# Fitting a minibinder to a bacterial monooxygenase

A tryptophan, the only one at this site, sits on a helix among phenylalanines and a valine, near a strand whose backbone is open to pairing. It belongs to our target, an antibiotic biosynthesis monooxygenase from Paenibacillus terrigena, possibly a single domain of that protein.

Target sequence: MIVVTNTIQIRKGHGESIAERFQNPKGVHHMPGFISMELWLTQNLEECDEIKVNTTWENREAFDGWVKSDSFKQSHGDRNKAQAERSENTADGSEEGPIILGNKISMHTVLFTVDAEPVKA

Our starting minibinder, 63 residues long: QRLYALVMEASSEFSLPVMTNFFNWIMRFVGGSDDDDDDDDFVVVSVVEENGRYTFYYYLLND

The predicted pose of the binder on its target:
Amino acid sequence: MIVVTNTIQIRKGHGESIAERFQNPKGVHHMPGFISMELWLTQNLEECDEIKVNTTWENREAFDGWVKSDSFKQSHGDRNKAQAERSENTADGSEEGPIILGNKISMHTVLFTVDAEPVKA
Amino acid sequence: QRLYALVMEASSEFSLPVMTNFFNWIMRFVGGSDDDDDDDDFVVVSVVEENGRYTFYYYLLND
Repeated sequence: MIVVTNTIQIRKGHGESIAERFQNPKGVHHMPGFISMELWLTQNLEECDEIKVNTTWENREAFDGWVKSDSFKQSHGDRNKAQAERSENTADGSEEGPIILGNKISMHTVLFTVDAEPVKA
Repeated sequence: QRLYALVMEASSEFSLPVMTNFFNWIMRFVGGSDDDDDDDDFVVVSVVEENGRYTFYYYLLND
């Protein structure tokens, strides 16, 4: 069992609203071997907001199968590339800059889980 | 029409196709309304790759 963590830095003030959009997981929850998804909001940050999108899978092969299924949508090639070779000049101090500031992806093997004792019926 | 950039970092085991699929998936949540699946609200125009760091340059299409 593995967890893939997507750590996303978000412009301050927008982390919760972005996280709420993951309540509709856009089909990943139907993939073979998908177990769960959790949204975490990182606390005590000063410069930005941060969320962690944790997806849990039965094994690496299940996760790879999901990633591979999405790659077909992208394989139509680099359409509109001619107009896209403009400069990379975006985030130049504009207040209207992108909501997402960065992303880091890590993979984790789940070694074991200790569950709480049932409290009552 | 505005050009945006997103830096995505991962361990060295993730390839460009894998990172592209992650970018596309993330953008479904942050790129705007996704009522339709065929025409995403964005177009990736280039990806610069450097040692597990991928910079995706893209436009938002509804602007």

Every structure and binding effect here is computed, and none is measured.

At the outset, the binder's first strand pairs with target Asn103 and Ile105, while its helix covers target Phe22, Phe63 and Trp66. Each step makes a few swaps in the best binder so far, which we call the template.

## Step 1

We swap Val7 to Ile, Phe29 to Tyr and Tyr58 to Lys, and predicted binding is weaker. In the template, Val7 pairs with the backbone of target Asn103, Phe29 lies against target Arg21, Phe22, Pro25 and Lys26, and Tyr58 grazes target Pro98. The variant has no reliable placement, so we cannot single out a cause.

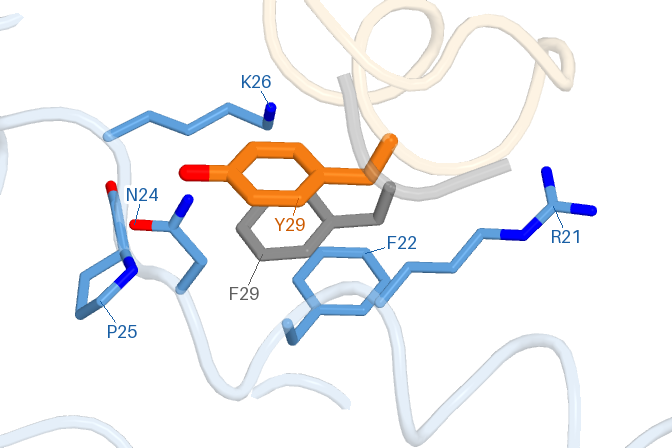
Phe29 to Tyr, with the old side chain gray, the new one orange, and target residues including Arg21, Phe22 and Lys26 blue. Dashes in these pictures mark polar contacts in a single prediction; the text follows the consensus of the predictions, so the two can differ.

## Step 2

With Phe22 to Lys and Ile26 to Met, predicted binding is much weaker. The binder's Phe22 normally nestles among target Asn6, Phe63, Trp66 and Ile105, with Ile26 against target Ile8. No convincing complex emerges. Burying a charge among mostly oily groups is probably costly, though the methionine may contribute.

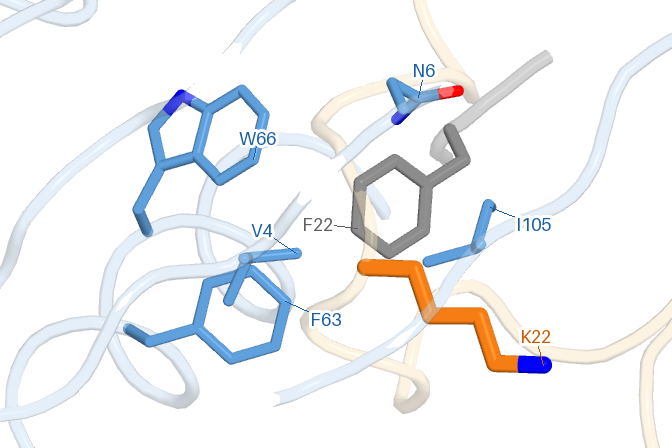
Phe22 to Lys, laid onto the earlier pose, beside target Phe63, Trp66 and Ile105.

## Step 3

Leu3 to His, Gly31 to Leu and Val45 to Met give stronger predicted binding. None of the old residues holds a steady contact, nor does His3, while Leu31 and Met45 only brush target Arg21 and Gln83, respectively. Along the binder's helix, however, Ile26 gains target Asn6 and Phe22, and Met27 gains target Ile100. Perhaps replacing flexible glycine steadies that helix. All three swaps enter the template.

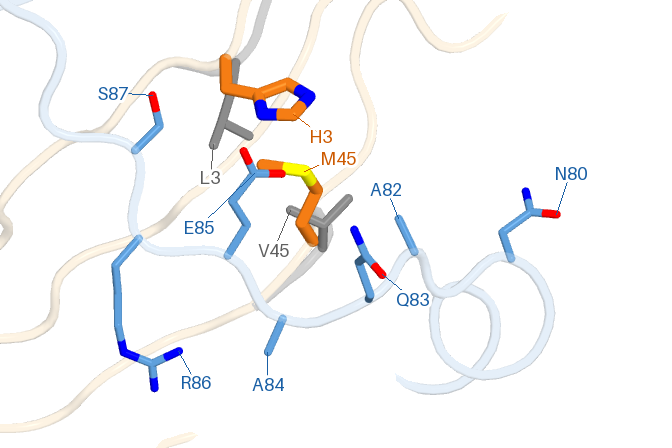
Leu3 to His and Val45 to Met, with the target stretch around Gln83.

## Step 4

Next come Tyr4 to Gly, Leu6 to Phe and Ile26 to Leu, and predicted binding is far weaker. Glycine gives up the ring that rested on target Pro98, Phe6 trades target Leu101 for Asn103, and Leu26 loses target Ile8. The binder also shifts. Lost nonpolar packing is a plausible cause, but we cannot divide the blame.

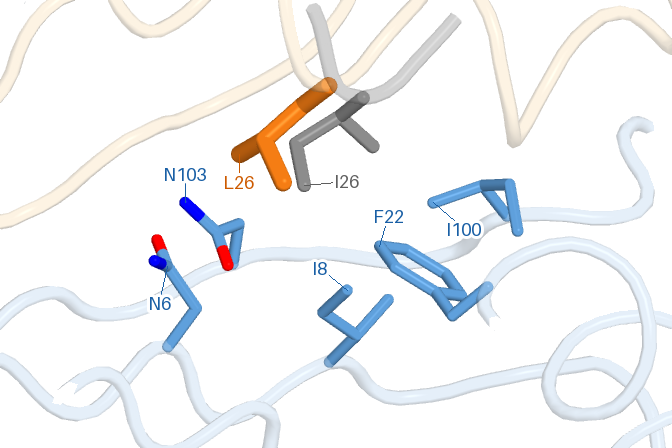
Ile26 to Leu, near target Asn6, Ile8 and Phe22.

## Step 5

After Arg28 to Phe and Val48 to Ile, predicted binding is weaker. Position 28 meets target Lys26 with either side chain, and position 48 stays off the interface. The binder moves, though, and its Asn21 leaves target Asp70 and Ser71, which may account for the decline.

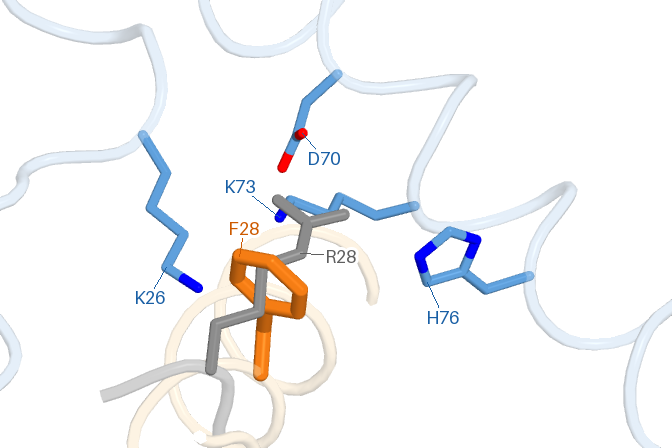
Arg28 to Phe, with target Lys26, Asp70, Lys73 and His76.

## Step 6

Swapping Met8 to Asp, Leu31 to Val and Tyr57 to Trp makes predicted binding weaker. Asp8 keeps methionine's contact with target Asn103 and adds a hydrogen bond, which may not repay the cost of pulling water off a charge. Position 31 still skims target Arg21, position 57 has no lasting contact, and binder Met27 loses target Ile100.

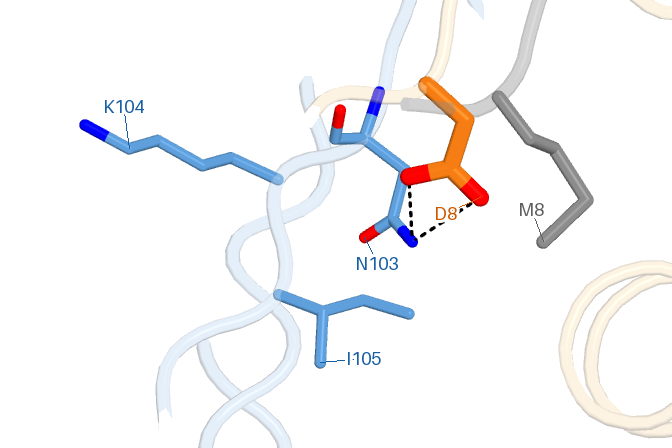
Met8 to Asp, beside target Asn103, Lys104 and Ile105.

## Step 7

Glu9 to Gln, Asp35 to Asn and Tyr57 to Leu leave predicted binding much weaker. Glu9 pairs with the backbones of target Asn103 and Ile105, whereas Gln9 bonds only to Asn103. The binder shifts, and its Val7 and Ser11 lose their pairing too. Positions 35 and 57 make no steady contact before or after, so the frayed strand is our best clue, whichever swap causes it.

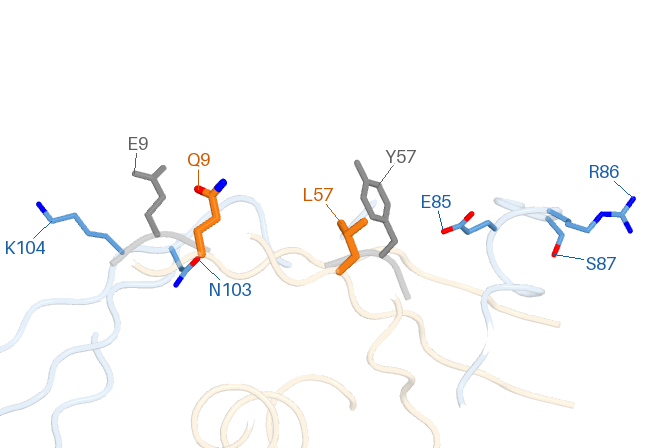
Glu9 to Gln and Tyr57 to Leu, with target Asn103, Lys104 and Glu85 to Ser87.

## Step 8

We try Met8 to Asn with Val48 to Ile, and predicted binding is weaker. Like aspartate, asparagine adds a hydrogen bond to target Asn103, so a polar partner here brings no evident reward, even uncharged. Ile48 remains away from the target, but it also appears in step 5 and could carry a cost itself.

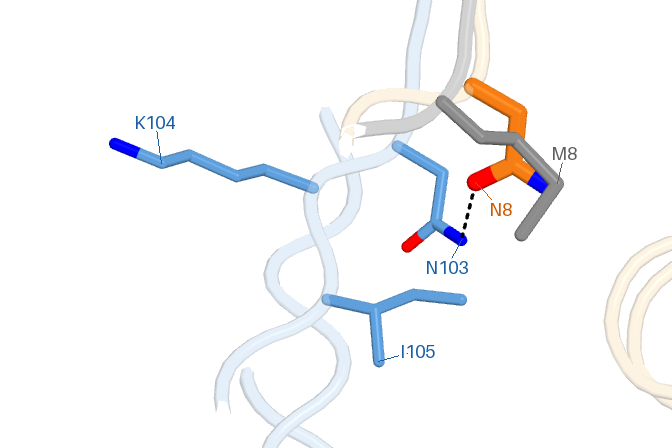
Met8 to Asn, next to target Asn103, Lys104 and Ile105.

## Step 9

For Glu13 to Asp, Phe29 to Tyr and Asp38 to Glu, predicted binding is stronger. Tyr29 keeps the ring's contacts with target Arg21, Phe22 and Lys26, and now hydrogen-bonds to the backbone of target Pro25. A hydroxyl plausibly suits this partly polar rim, although its company in step 1 gives a different result. Neither acidic position engages the target steadily, while binder Phe14 gains target Phe63. We carry all three swaps forward.

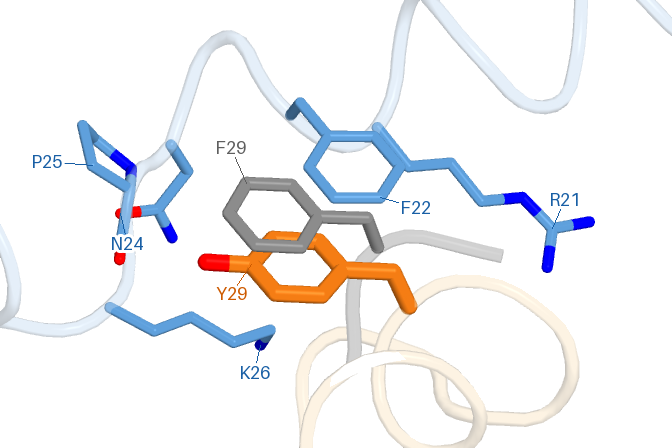
Phe29 to Tyr, among target Arg21, Phe22, Pro25 and Lys26.

## Step 10

Ser11 to Pro and Leu61 to Lys make predicted binding stronger. Proline lacks an amide hydrogen, and it exchanges serine's backbone bond to target Ile105 for packing against that residue. Binder Asp13 now forms a salt bridge with target Arg60, perhaps because proline stiffens the loop. Position 61 has no stable contact either way. Both swaps join the template.

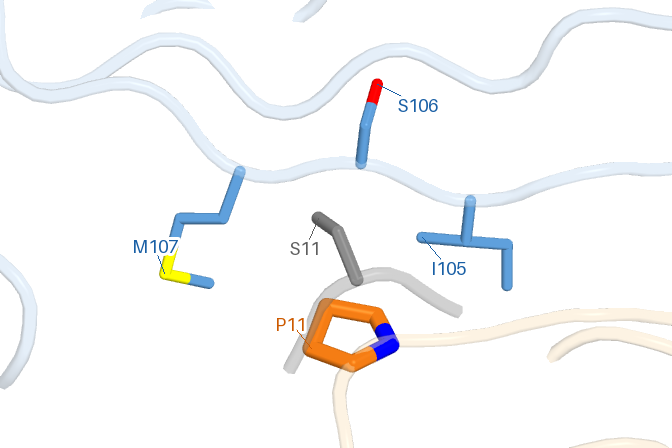
Ser11 to Pro, with the old binder laid onto the new pose, beside target Ile105, Ser106 and Met107.

## Step 11

With Arg2 to Ala, Asn24 to Glu and Ser33 to Asn, predicted binding is essentially unchanged. Ala2 forfeits a hydrogen bond to target Ser94, and Glu24 forfeits one to target Gln74. Position 33 goes from grazing target Lys26 to bonding with it through the backbone, and the pose moves. These peripheral bonds may be exchangeable. We keep the existing template.

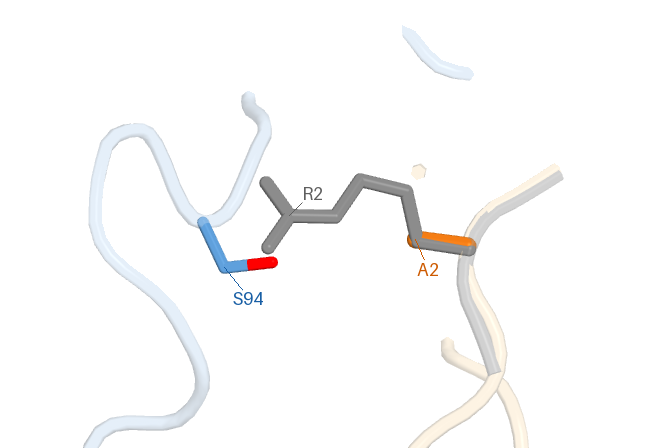
Arg2 to Ala near target Ser94, with the old binder laid onto the new pose.

## Step 12

Now we swap Tyr4 to Arg, Pro11 to Asp and Phe14 to Tyr, and predicted binding is weaker. Arg4 still meets target Pro98, and Asp11 restores pairing with target Ile105 and bonds to target Met107. But Tyr14 loses target Phe63 and Met107, and the salt bridge to target Arg60 disappears. The added hydrogen bonds apparently fail to compensate.

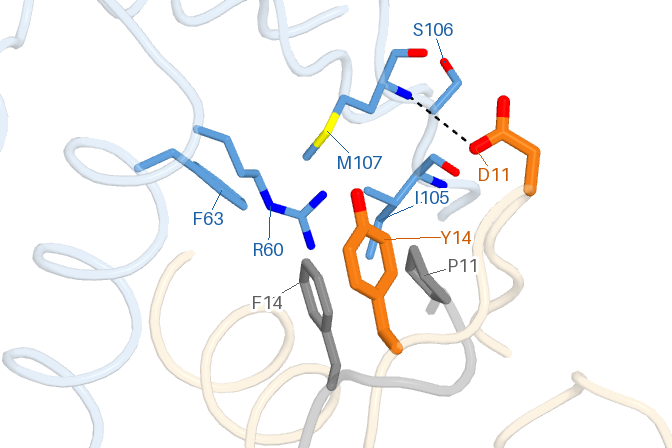
Phe14 to Tyr and Pro11 to Asp, with target Arg60, Phe63, Ile105 and Met107.

## Step 13

Phe14 to Val and Ile26 to Val produce far weaker predicted binding. Phe14 fills the space among target Phe63, Ile105 and Met107, and Ile26 rests on target Asn6 and Ile8. Both valines make only glancing contacts, and the binder shifts. Being hydrophobic seems insufficient without the size to fill these spaces.

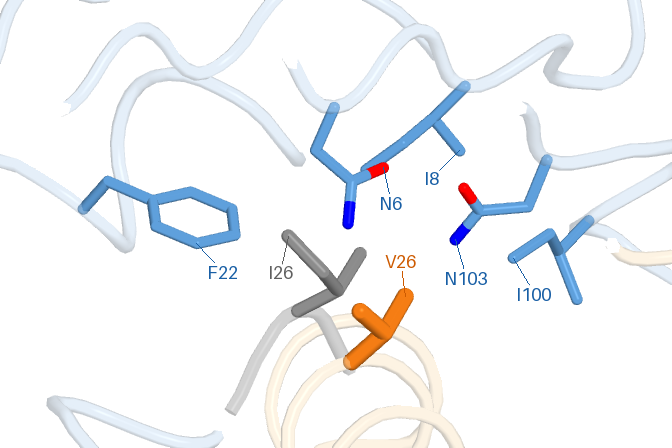
Ile26 to Val, with target Asn6, Ile8, Ile100 and Asn103.

## Step 14

When we swap Met8 to Leu and Asn24 to Tyr, predicted binding is weaker. Leucine still lies against target Asn103, while tyrosine touches target Gln74 without asparagine's hydrogen bond. Step 11 loses that bond at no net cost, so the contacts do not fully explain this result.

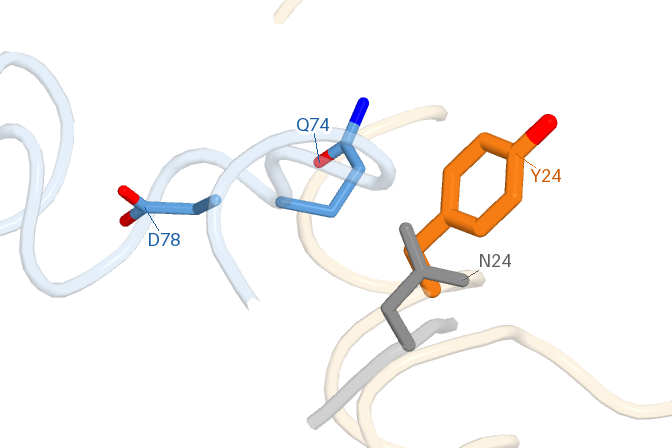
Asn24 to Tyr, near target Gln74 and Asp78.

## Step 15

Leu6 to Ala and Pro17 to Glu yield stronger predicted binding. Position 6 keeps target Ile100 and trades target Gly102 for Leu101. As the binder resettles, its Val7 adds backbone pairing with target Leu101, and its Tyr4 moves from target Pro98 to Ile99. A smaller side chain may let the strands close up. Position 17 holds no contact in either form, but could act by reshaping the helix. The template takes both swaps.

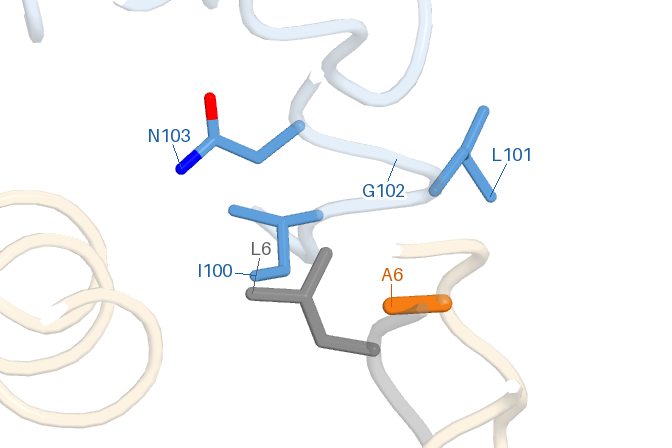
Leu6 to Ala, along target Ile100, Leu101, Gly102 and Asn103.

## Step 16

After Ala10 to Leu and Val30 to Pro, predicted binding is much weaker. In the template, Ala10 touches target Ile105, while Val30 sits among target Ile18, Pro98, Ile99 and Ile100 and makes a backbone bond to target Arg21. The variant cannot be placed with confidence. Proline may disrupt the helix, and leucine may crowd the strand.

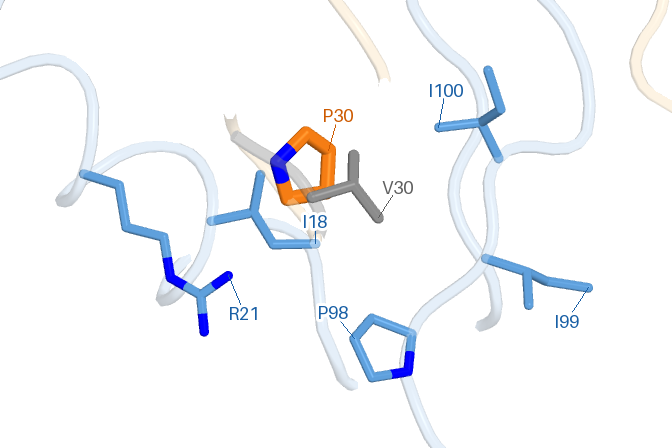
Val30 to Pro, laid onto the earlier pose, with target Ile18, Arg21 and Pro98 to Ile100.

## Step 17

We swap Ala5 to Leu, Leu31 to Ile and Asp34 to Ser, and predicted binding is weaker. Position 5 leaves the edge of target Ile100 and Leu101 for target Ser94 and Glu95. Position 31 stays marginal, and position 34 loses faint contacts around target Arg79. In the shifted pose, binder Tyr4 and Ala6 abandon target Ile99 to Leu101, probably a poor exchange for the more polar stretch.

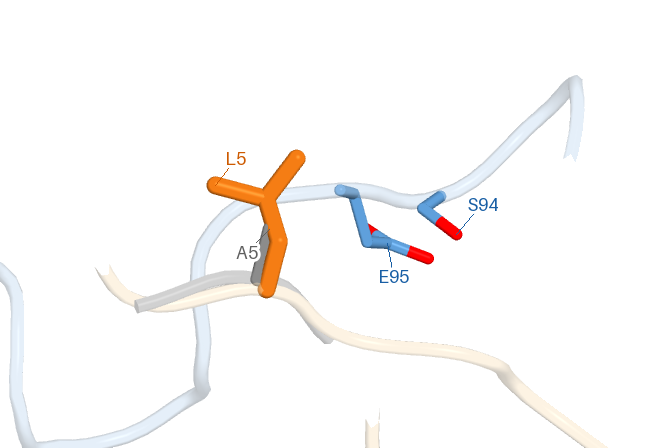
Ala5 to Leu near target Ser94 and Glu95, with the old binder laid onto the new pose.

## Step 18

Glu9 to Trp and Arg28 to Asn make predicted binding far weaker. Trp9 preserves pairing with target Asn103 and Ile105 and still touches target Lys104, though without a complementary charge. Position 28 only skims the target, before and after. Again the binder shifts, and its Tyr4 and Ala6 leave target Ile99 to Leu101, a loss that may matter more than the local changes.

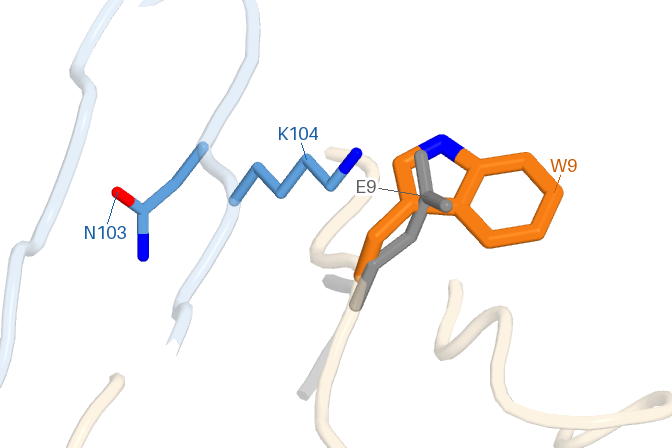
Glu9 to Trp beside target Asn103 and Lys104, with the old binder laid onto the new pose.

## What this target wants

The best design comes from step 15 and holds the swaps from steps 3, 9, 10 and 15. Its interface is confidently modelled, and its predicted binding is much stronger than at the start.

Final sequence: QRHYAAVMEAPSDFSLEVMTNFFNWIMRYVLGSDDDDEDDDFVVMSVVEENGRYTFYYYLKND

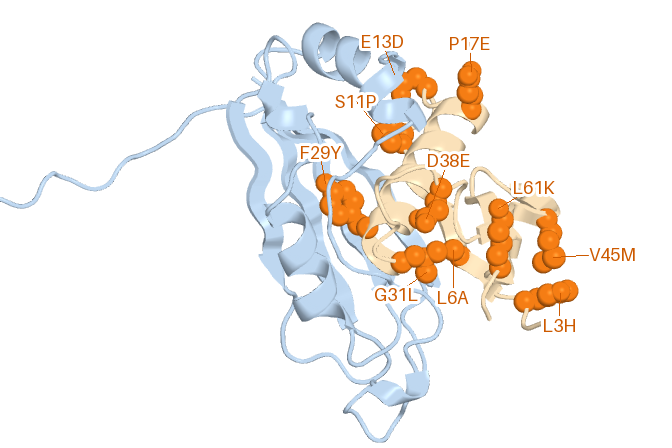
The final complex, with the target pale blue, the binder pale orange, and side chains that differ from the start as orange spheres.

Because swaps come in groups, these preferences remain inferences. The predictions favor a strand that pairs, through binder Val7 and Glu9, with target Leu101, Asn103 and Ile105. Along it they favor an aromatic residue at 4, a small one at 6, methionine at 8 and glutamate at 9. In the following loop, they favor Pro11, an acid at 13 facing target Arg60, and Phe14 against target Phe63, Ile105 and Met107.

On the binder's helix, they favor aromatic Phe22 and Trp25 around target Trp66, Ile26 reaching target Ile8, Tyr29 at the polar rim, and Val30 against target Ile18 and Ile100. They argue against burying a charge at 22, shrinking 14 and 26, putting proline at 30, or giving up nonpolar packing merely to add a hydrogen bond.